# A minibinder for a putative plant kinase

The target was a putative non-specific serine/threonine protein kinase from Pentapetalae, possibly a single domain of it.

Target sequence: MERTWFFLVCCFSIAVAAHTNSNLTTDQSALLALKSRVTSDPNMILTNWSTNTPTCTWIGVTCGANHFRVAVLNLSYMGLTGTIPPDLGNLSFLVELRFANNSFHGHLPEELARLHQLKLIGLAYNSFSGLIPSWFGSLSKLQTFNLTGNQFSGSIPSAIFNLSALEVINLSHNQLSGTSNKPTNKLSGTFIMYTLIFYVIMV

Starting binder: KLIFILQIPGDVNVFIFPLSKEEQEEFMEELNEIIEEFKKEGEKDKEKFFKKLVELFDKYGDHGPELEKKLEEYKNQ

Backbone model:
Amino acid sequence: MERTWFFLVCCFSIAVAAHTNSNLTTDQSALLALKSRVTSDPNMILTNWSTNTPTCTWIGVTCGANHFRVAVLNLSYMGLTGTIPPDLGNLSFLVELRFANNSFHGHLPEELARLHQLKLIGLAYNSFSGLIPSWFGSLSKLQTFNLTGNQFSGSIPSAIFNLSALEVINLSHNQLSGTSNKPTNKLSGTFIMYTLIFYVIMV
Amino acid sequence: KLIFILQIPGDVNVFIFPLSKEEQEEFMEELNEIIEEFKKEGEKDKEKFFKKLVELFDKYGDHGPELEKKLEEYKNQ
């Protein structure tokens, strides 16, 4: 009886402590999951990412002035090797994701579709592979989309071209083969000169 | 906006022109004239065609230098 009561009190206290700072814990947990997916960090950049320091002071992390949630994650040019965890989709206030010039690889997890505040995705010069996900079309605030110099394959999903805020897109130096599921009512022209092809879409 | 997608062997390039509906129609008319001239001349003078395409890109945006670079890459394949 007494052991059971003490155990229940201890479990309750632990559960309450775990919920007292859930927003900070959420962003921190997502970033630590990313750190756990890094297999090479030769410049020791992510050693700064520890639970002993405030998340908003971490290298590459910028928090919003009003909400103090992670708004910019910039790890560009840091010599990192790794993959993107699905947990990164929990950075619900993220506006800019910048990973350019690293050795990230694998597929982009579908959980990134949750990041509805994203205005900029910069993943240039990595080793990302797979298809360009169609769920990028759900990121209605996206203005800049740079996937230059990766190993993306297949066709460009047509949903990306419906993004009304999109101003900059760069998909060069990949293994892409055009567009798929093109809305025929939006395609204004196609020209083929042997191995050179272009498409024009008026929106 | 007008979206121009250039596919060359091993590469896909996308250019966005923030054009009004009227400007999009003008762009397409000029592009079709460039294409029709190239076809009428027997599709032989790629350099003239590329030059006119670069000039079109410069007229409606600042994409001409980037296009020229990509077309040089294509010619060297």

All structures and binding effects described here were computed, not measured.

## The binder's two strands

The first variant, Q7->Y + V12->S + I16->K, gave a large predicted loss and no reliable pose. In the parent, the starting binder, Q7 hydrogen-bonded to the target's S177 backbone, V12 lay against target I156 and L176, and I16 against target L166 and I169. Polar replacements at 12 and 16 may have suited these nonpolar neighbours poorly.

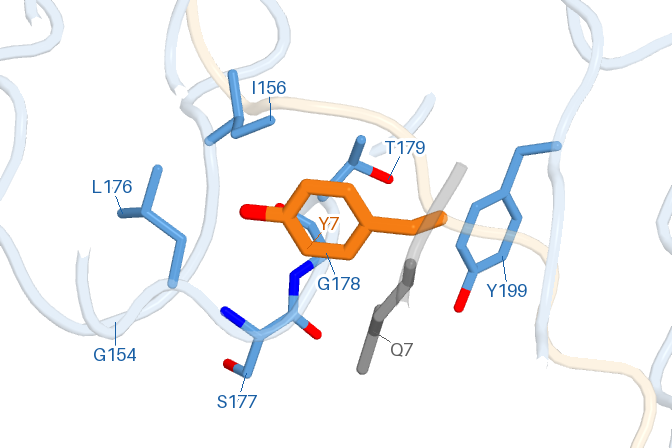
Q7->Y overlaid on the parent's pose, with the old side chain gray, the new one orange, and target residues including S177 and Y199 blue. Each close-up shows one of several predicted models, with close polar atoms joined by dashes; a bond that most other predictions lack is treated as absent in the text.

F4->Y + Q7->L + D11->K also ranked far worse and could not be placed with confidence. F4 had rested on target F198 and V200, and D11 had hydrogen-bonded to the target's H173 backbone. Leucine cannot form side-chain hydrogen bonds and lysine reversed a charge, but their effects were inseparable.

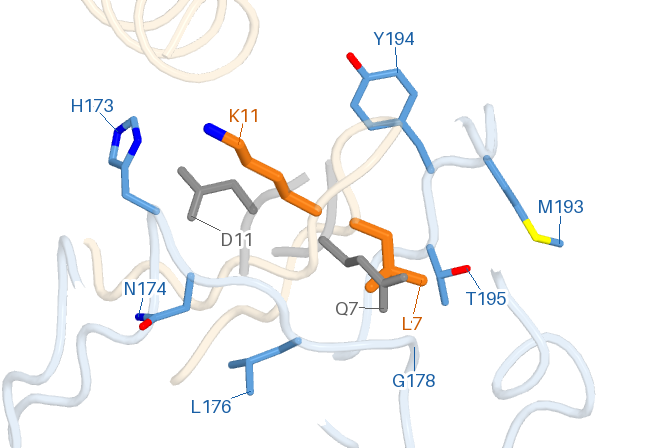
Q7->L and D11->K with target H173, N174 and L176.

## The first strand and the helices

For I3->K + Q24->I + Y74->W, predicted affinity was much lower and the pose uncertain. I3 had contacted target F161, a poor neighbour for a charge. Q24 and Y74 had hydrogen-bonded to the target backbone at V203 and M193, respectively.

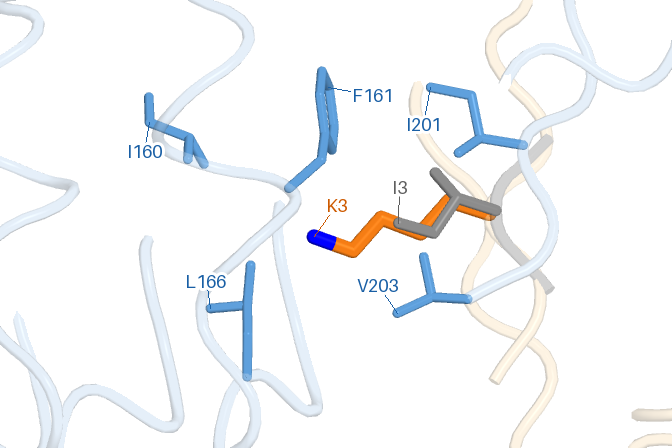
I3->K overlaid on the parent's pose, with target F161, I201 and V203.

L2->P + I35->R brought a large predicted loss, again without a dependable pose. L2 had touched target V200, and I35 target F191 and F198. Proline tends to disrupt strands, while arginine would bring charge to an aromatic patch; either could have been responsible.

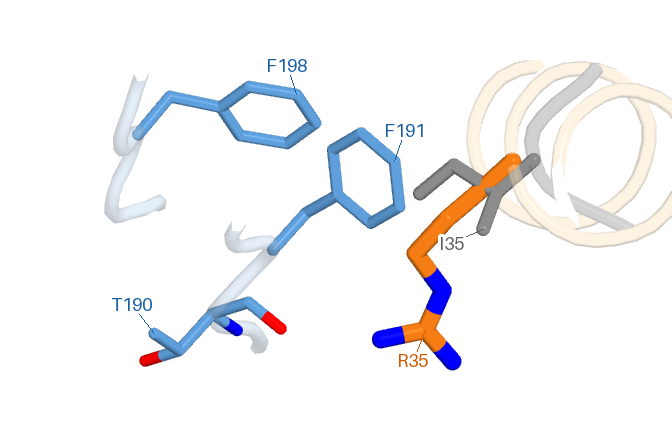
I35->R overlaid on the parent's pose, with target F191 and F198.

The predicted effect of Q7->K + Q24->S + E66->K was negative, and the pose unresolved. E66 had only grazed target N170, so the likelier cause was replacing the glutamines, which had both hydrogen-bonded to the target backbone.

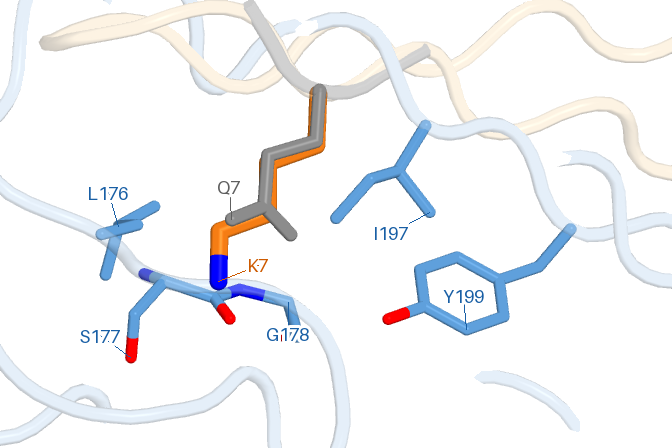
Q7->K overlaid on the parent's pose, with target S177, I197 and Y199.

L2->M + L31->F + Y74->W gave a large predicted gain and became the parent. Position 2 shifted from target V200 to M202, and position 31 from target F198 to F191. W74 kept the tyrosine's contact with target L196, added Y194, and hydrogen-bonded to T195 instead of the M193 backbone. Binder Q7 also gained a hydrogen bond to target Y199. Larger rings plausibly covered this hydrophobic surface better, although W74 had not rescued an earlier variant.

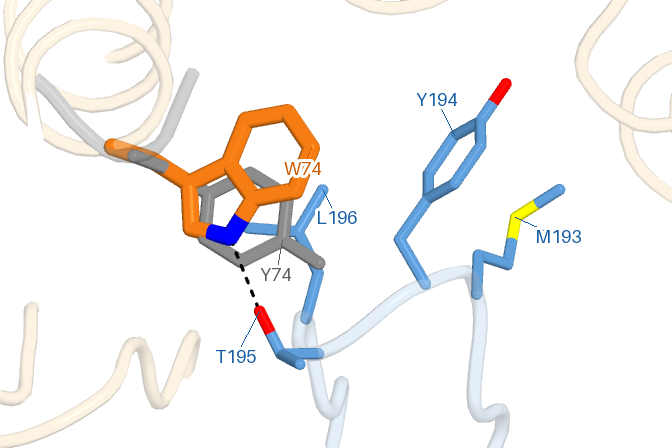
Y74->W with target Y194, T195 and L196.

F31->L + K46->I + W74->Y ranked far worse. L31 lost the phenylalanine's contact with target F191, and Y74 kept target L196 but lost Y194 and T195. I46 added target M193 to the lysine's contact with Y194. Undoing both aromatic mutations probably mattered, though I46 could have contributed.

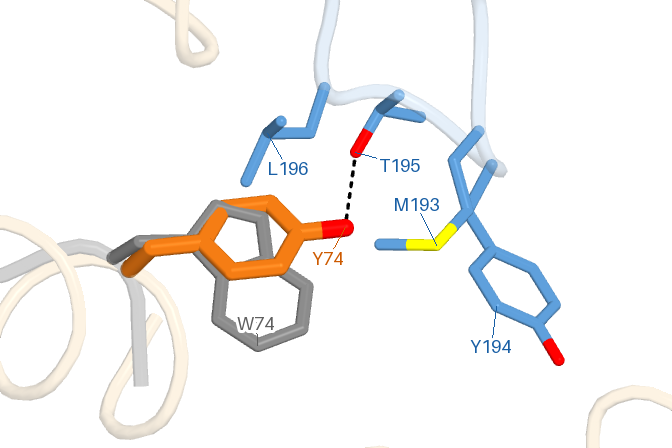
W74->Y with target Y194, T195 and L196.

## The second strand and its following loop

With Q7->N + I16->V + P18->N, predicted affinity fell sharply and no credible pose emerged. P18 had made no consistent contact. The shorter side chains may have fallen short of Q7's hydrogen-bond partners, target G178 and Y199, and I16's neighbours, target L166 and I169.

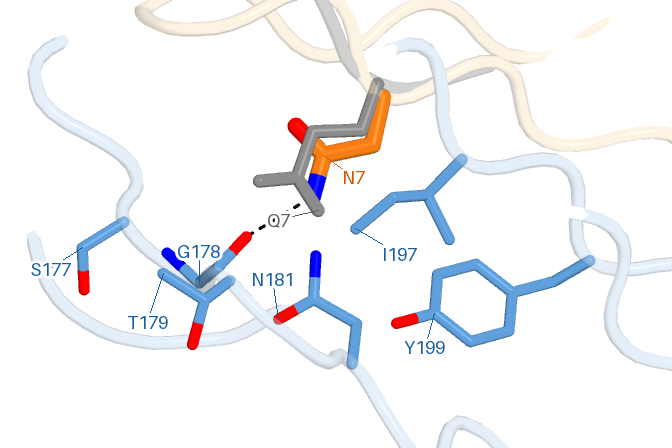
Q7->N with target S177, G178 and Y199.

I3->Y + I16->M + P18->K ranked better and was carried forward. Y3 retained target F161 and the backbone pairing with I201, and additionally reached V203. M16 stayed on target L166 while exchanging I169 for E167. K18 formed a salt bridge with that same glutamate, where proline had offered no lasting contact. Both wider packing and charge pairing may have helped.

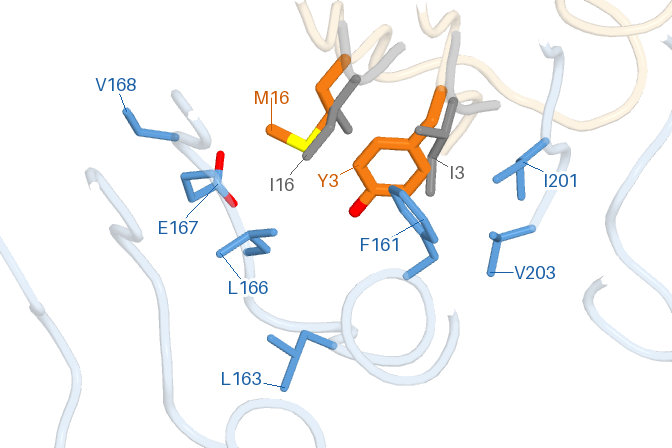
I3->Y and I16->M with target F161, L166, E167 and V203.

## Packing along the target's last strands

Q24->Y + F49->L + F50->R produced a large predicted loss, with no trustworthy pose. Q24 had lain against target M202, both phenylalanines against target M193, and F50 also against target L196. Replacing the rings, one with a charge, probably weakened this nonpolar cluster.

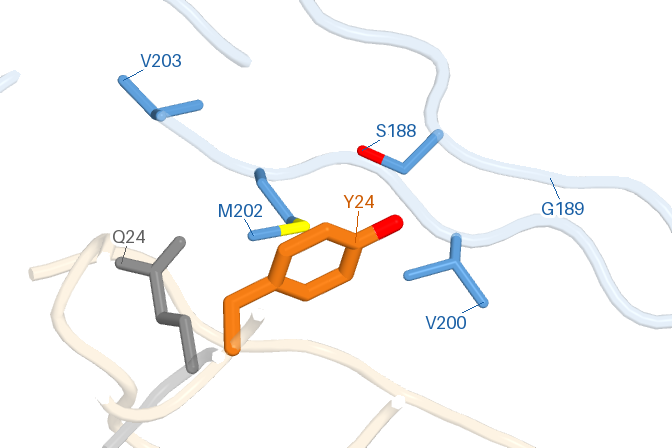
Q24->Y overlaid on the parent's pose, with target V200, M202 and V203.

The predicted effect of F4->A + M16->T + K46->V was strongly negative. A4 lost target F198 and merely brushed Y199 and V200, T16 lost target L166, and V46 lost target Y194. Each side chain had shrunk, suggesting that reach mattered.

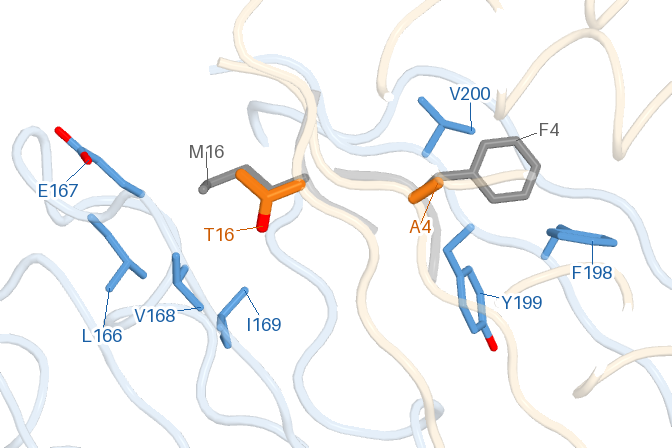
M16->T and F4->A with target L166, E167, F198 and V200.

Predicted affinity was lower for K1->I + F4->L + L6->M. I1 preserved backbone pairing with target V203 but lost the lysine's hydrogen bonds to the target backbone at L163, S164 and L166. L4 and M6 kept their predecessors' partners, making position 1 the likeliest cause, although binder Q7 also lost its hydrogen bond to target Y199.

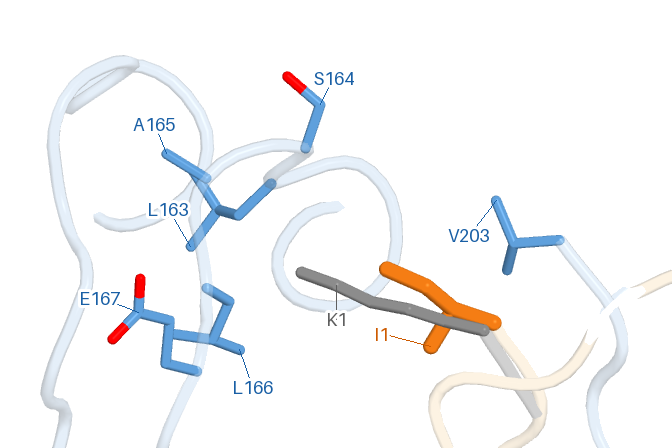
K1->I with target L163, S164, L166 and V203.

Q7->F + K21->I + K39->L ranked far worse. F7 kept backbone pairing with target I197 and lay along S177 through T179, but lost the hydrogen bonds to target G178 and Y199. I21 and L39 made only glancing contacts where the lysines had no steady ones. Packing at position 7 apparently did not replace hydrogen bonding.

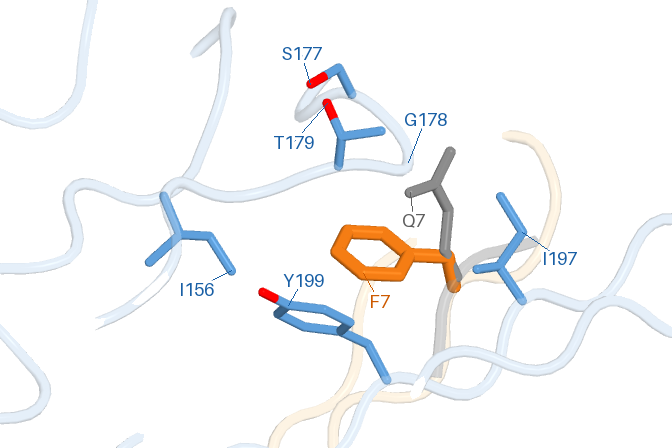
Q7->F with target S177, G178, T179 and Y199.

## Backbone pairing and side chains of the strands

A large predicted loss followed I5->P + F49->Y + F50->M, leaving the pose undetermined. I5 had contacted target F161 and paired its backbone with target Y199. Proline lacks the amide hydrogen used in such pairing, though altering the phenylalanines beside target M193 may also have hurt.

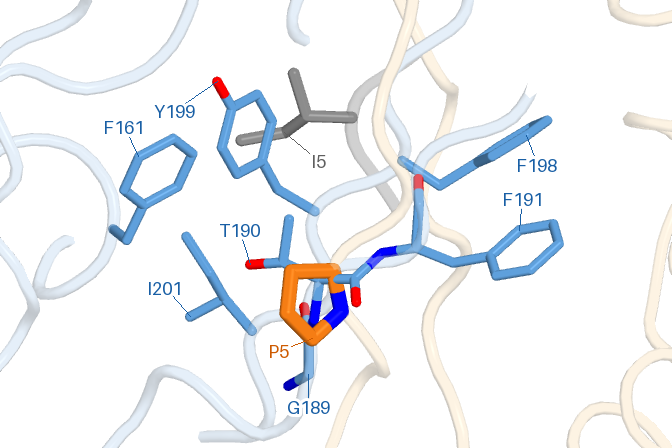
I5->P overlaid on the parent's pose, with target F161, Y199 and I201.

Q7->P + D11->W + V12->L ranked far worse, with no convincing pose. Proline could have disrupted Q7's backbone pairing with target I197 and would have removed its side-chain hydrogen bonds. The bulkier replacements may also have crowded target H173, beside D11, and target L176, beside V12.

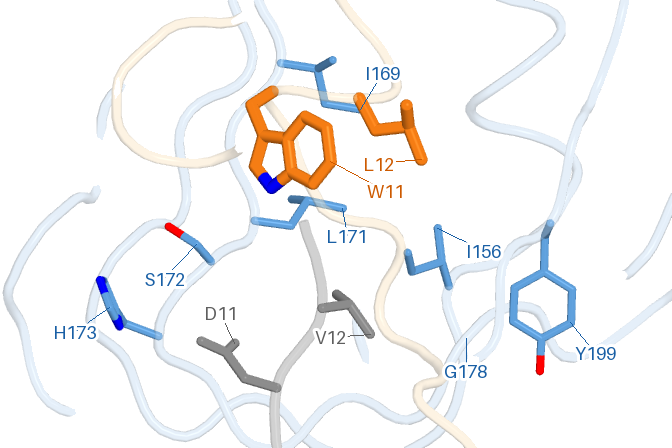
V12->L and D11->W overlaid on the parent's pose, with target L171, S172 and H173.

For Q7->R + L53->Y + E73->K, the predicted effect was negative. R7 remained against target S177 and I197 but lacked the hydrogen bonds to G178 and Y199. Position 53 moved from target F198 to M193, while position 73 still only skimmed target H173. Glutamine's particular geometry again seemed important.

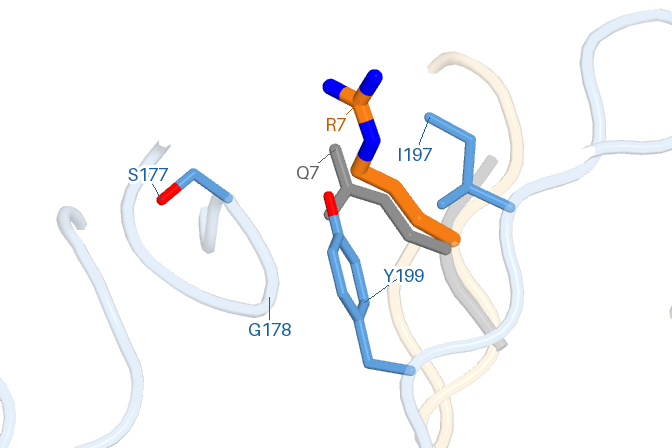
Q7->R with target S177, G178, I197 and Y199.

M2->L + F4->M gave a predicted gain and was kept. L2 contacted target V200 as well as M202, M4 retained the phenylalanine's partners, target F198 and V200, and binder F31 gained target F198. Flexible methionine may have let neighbours settle more closely, but neither mutation was tested alone.

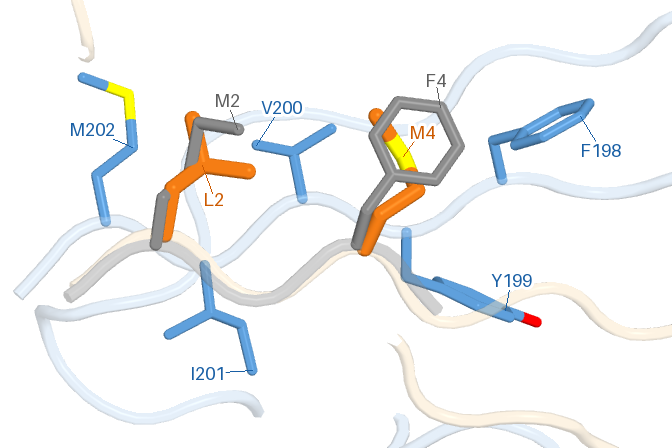
F4->M and M2->L with target F198, V200 and M202.

## What this target wants from a binder

That last variant was the best overall, ranking far better than the start, with a confidently modelled interface.

Final binder: KLYMILQIPGDVNVFMFKLSKEEQEEFMEEFNEIIEEFKKEGEKDKEKFFKKLVELFDKYGDHGPELEKKLEEWKNQ

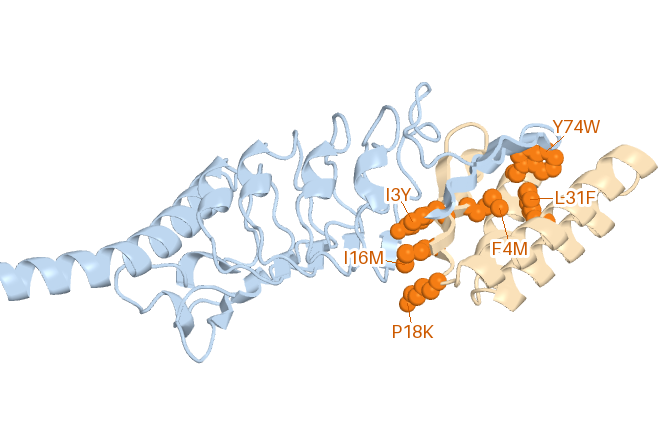
The final complex, with the target pale blue, the binder pale orange, and side chains that differ from the start as orange spheres.

Because mutations always came in groups, preferences at single positions remain inferences. The predictions favored a first strand paired through binder positions 1, 3, 5 and 7 with target V203, I201, Y199 and I197. Along it, they favored substantial hydrophobic side chains, L2, Y3, M4, I5 and L6, covering target F161, L196, F198, V200 and M202.

On the binder's helices, the predictions favored aromatic F31 against target F191 and F198, F49 and F50 against target M193, and W74 against target Y194 and L196. On its second strand, they favored nonpolar V12 near target L176 and a long M16 near target L166.

The favored polar residues had specific partners: binder K1 with the target backbone around L163, K18 with target E167, and Q7 with target G178 and Y199. Every variant replacing Q7 ranked worse. The predictions also argued against proline in the first strand, charges on hydrophobic patches, and small side chains at positions 4 and 16.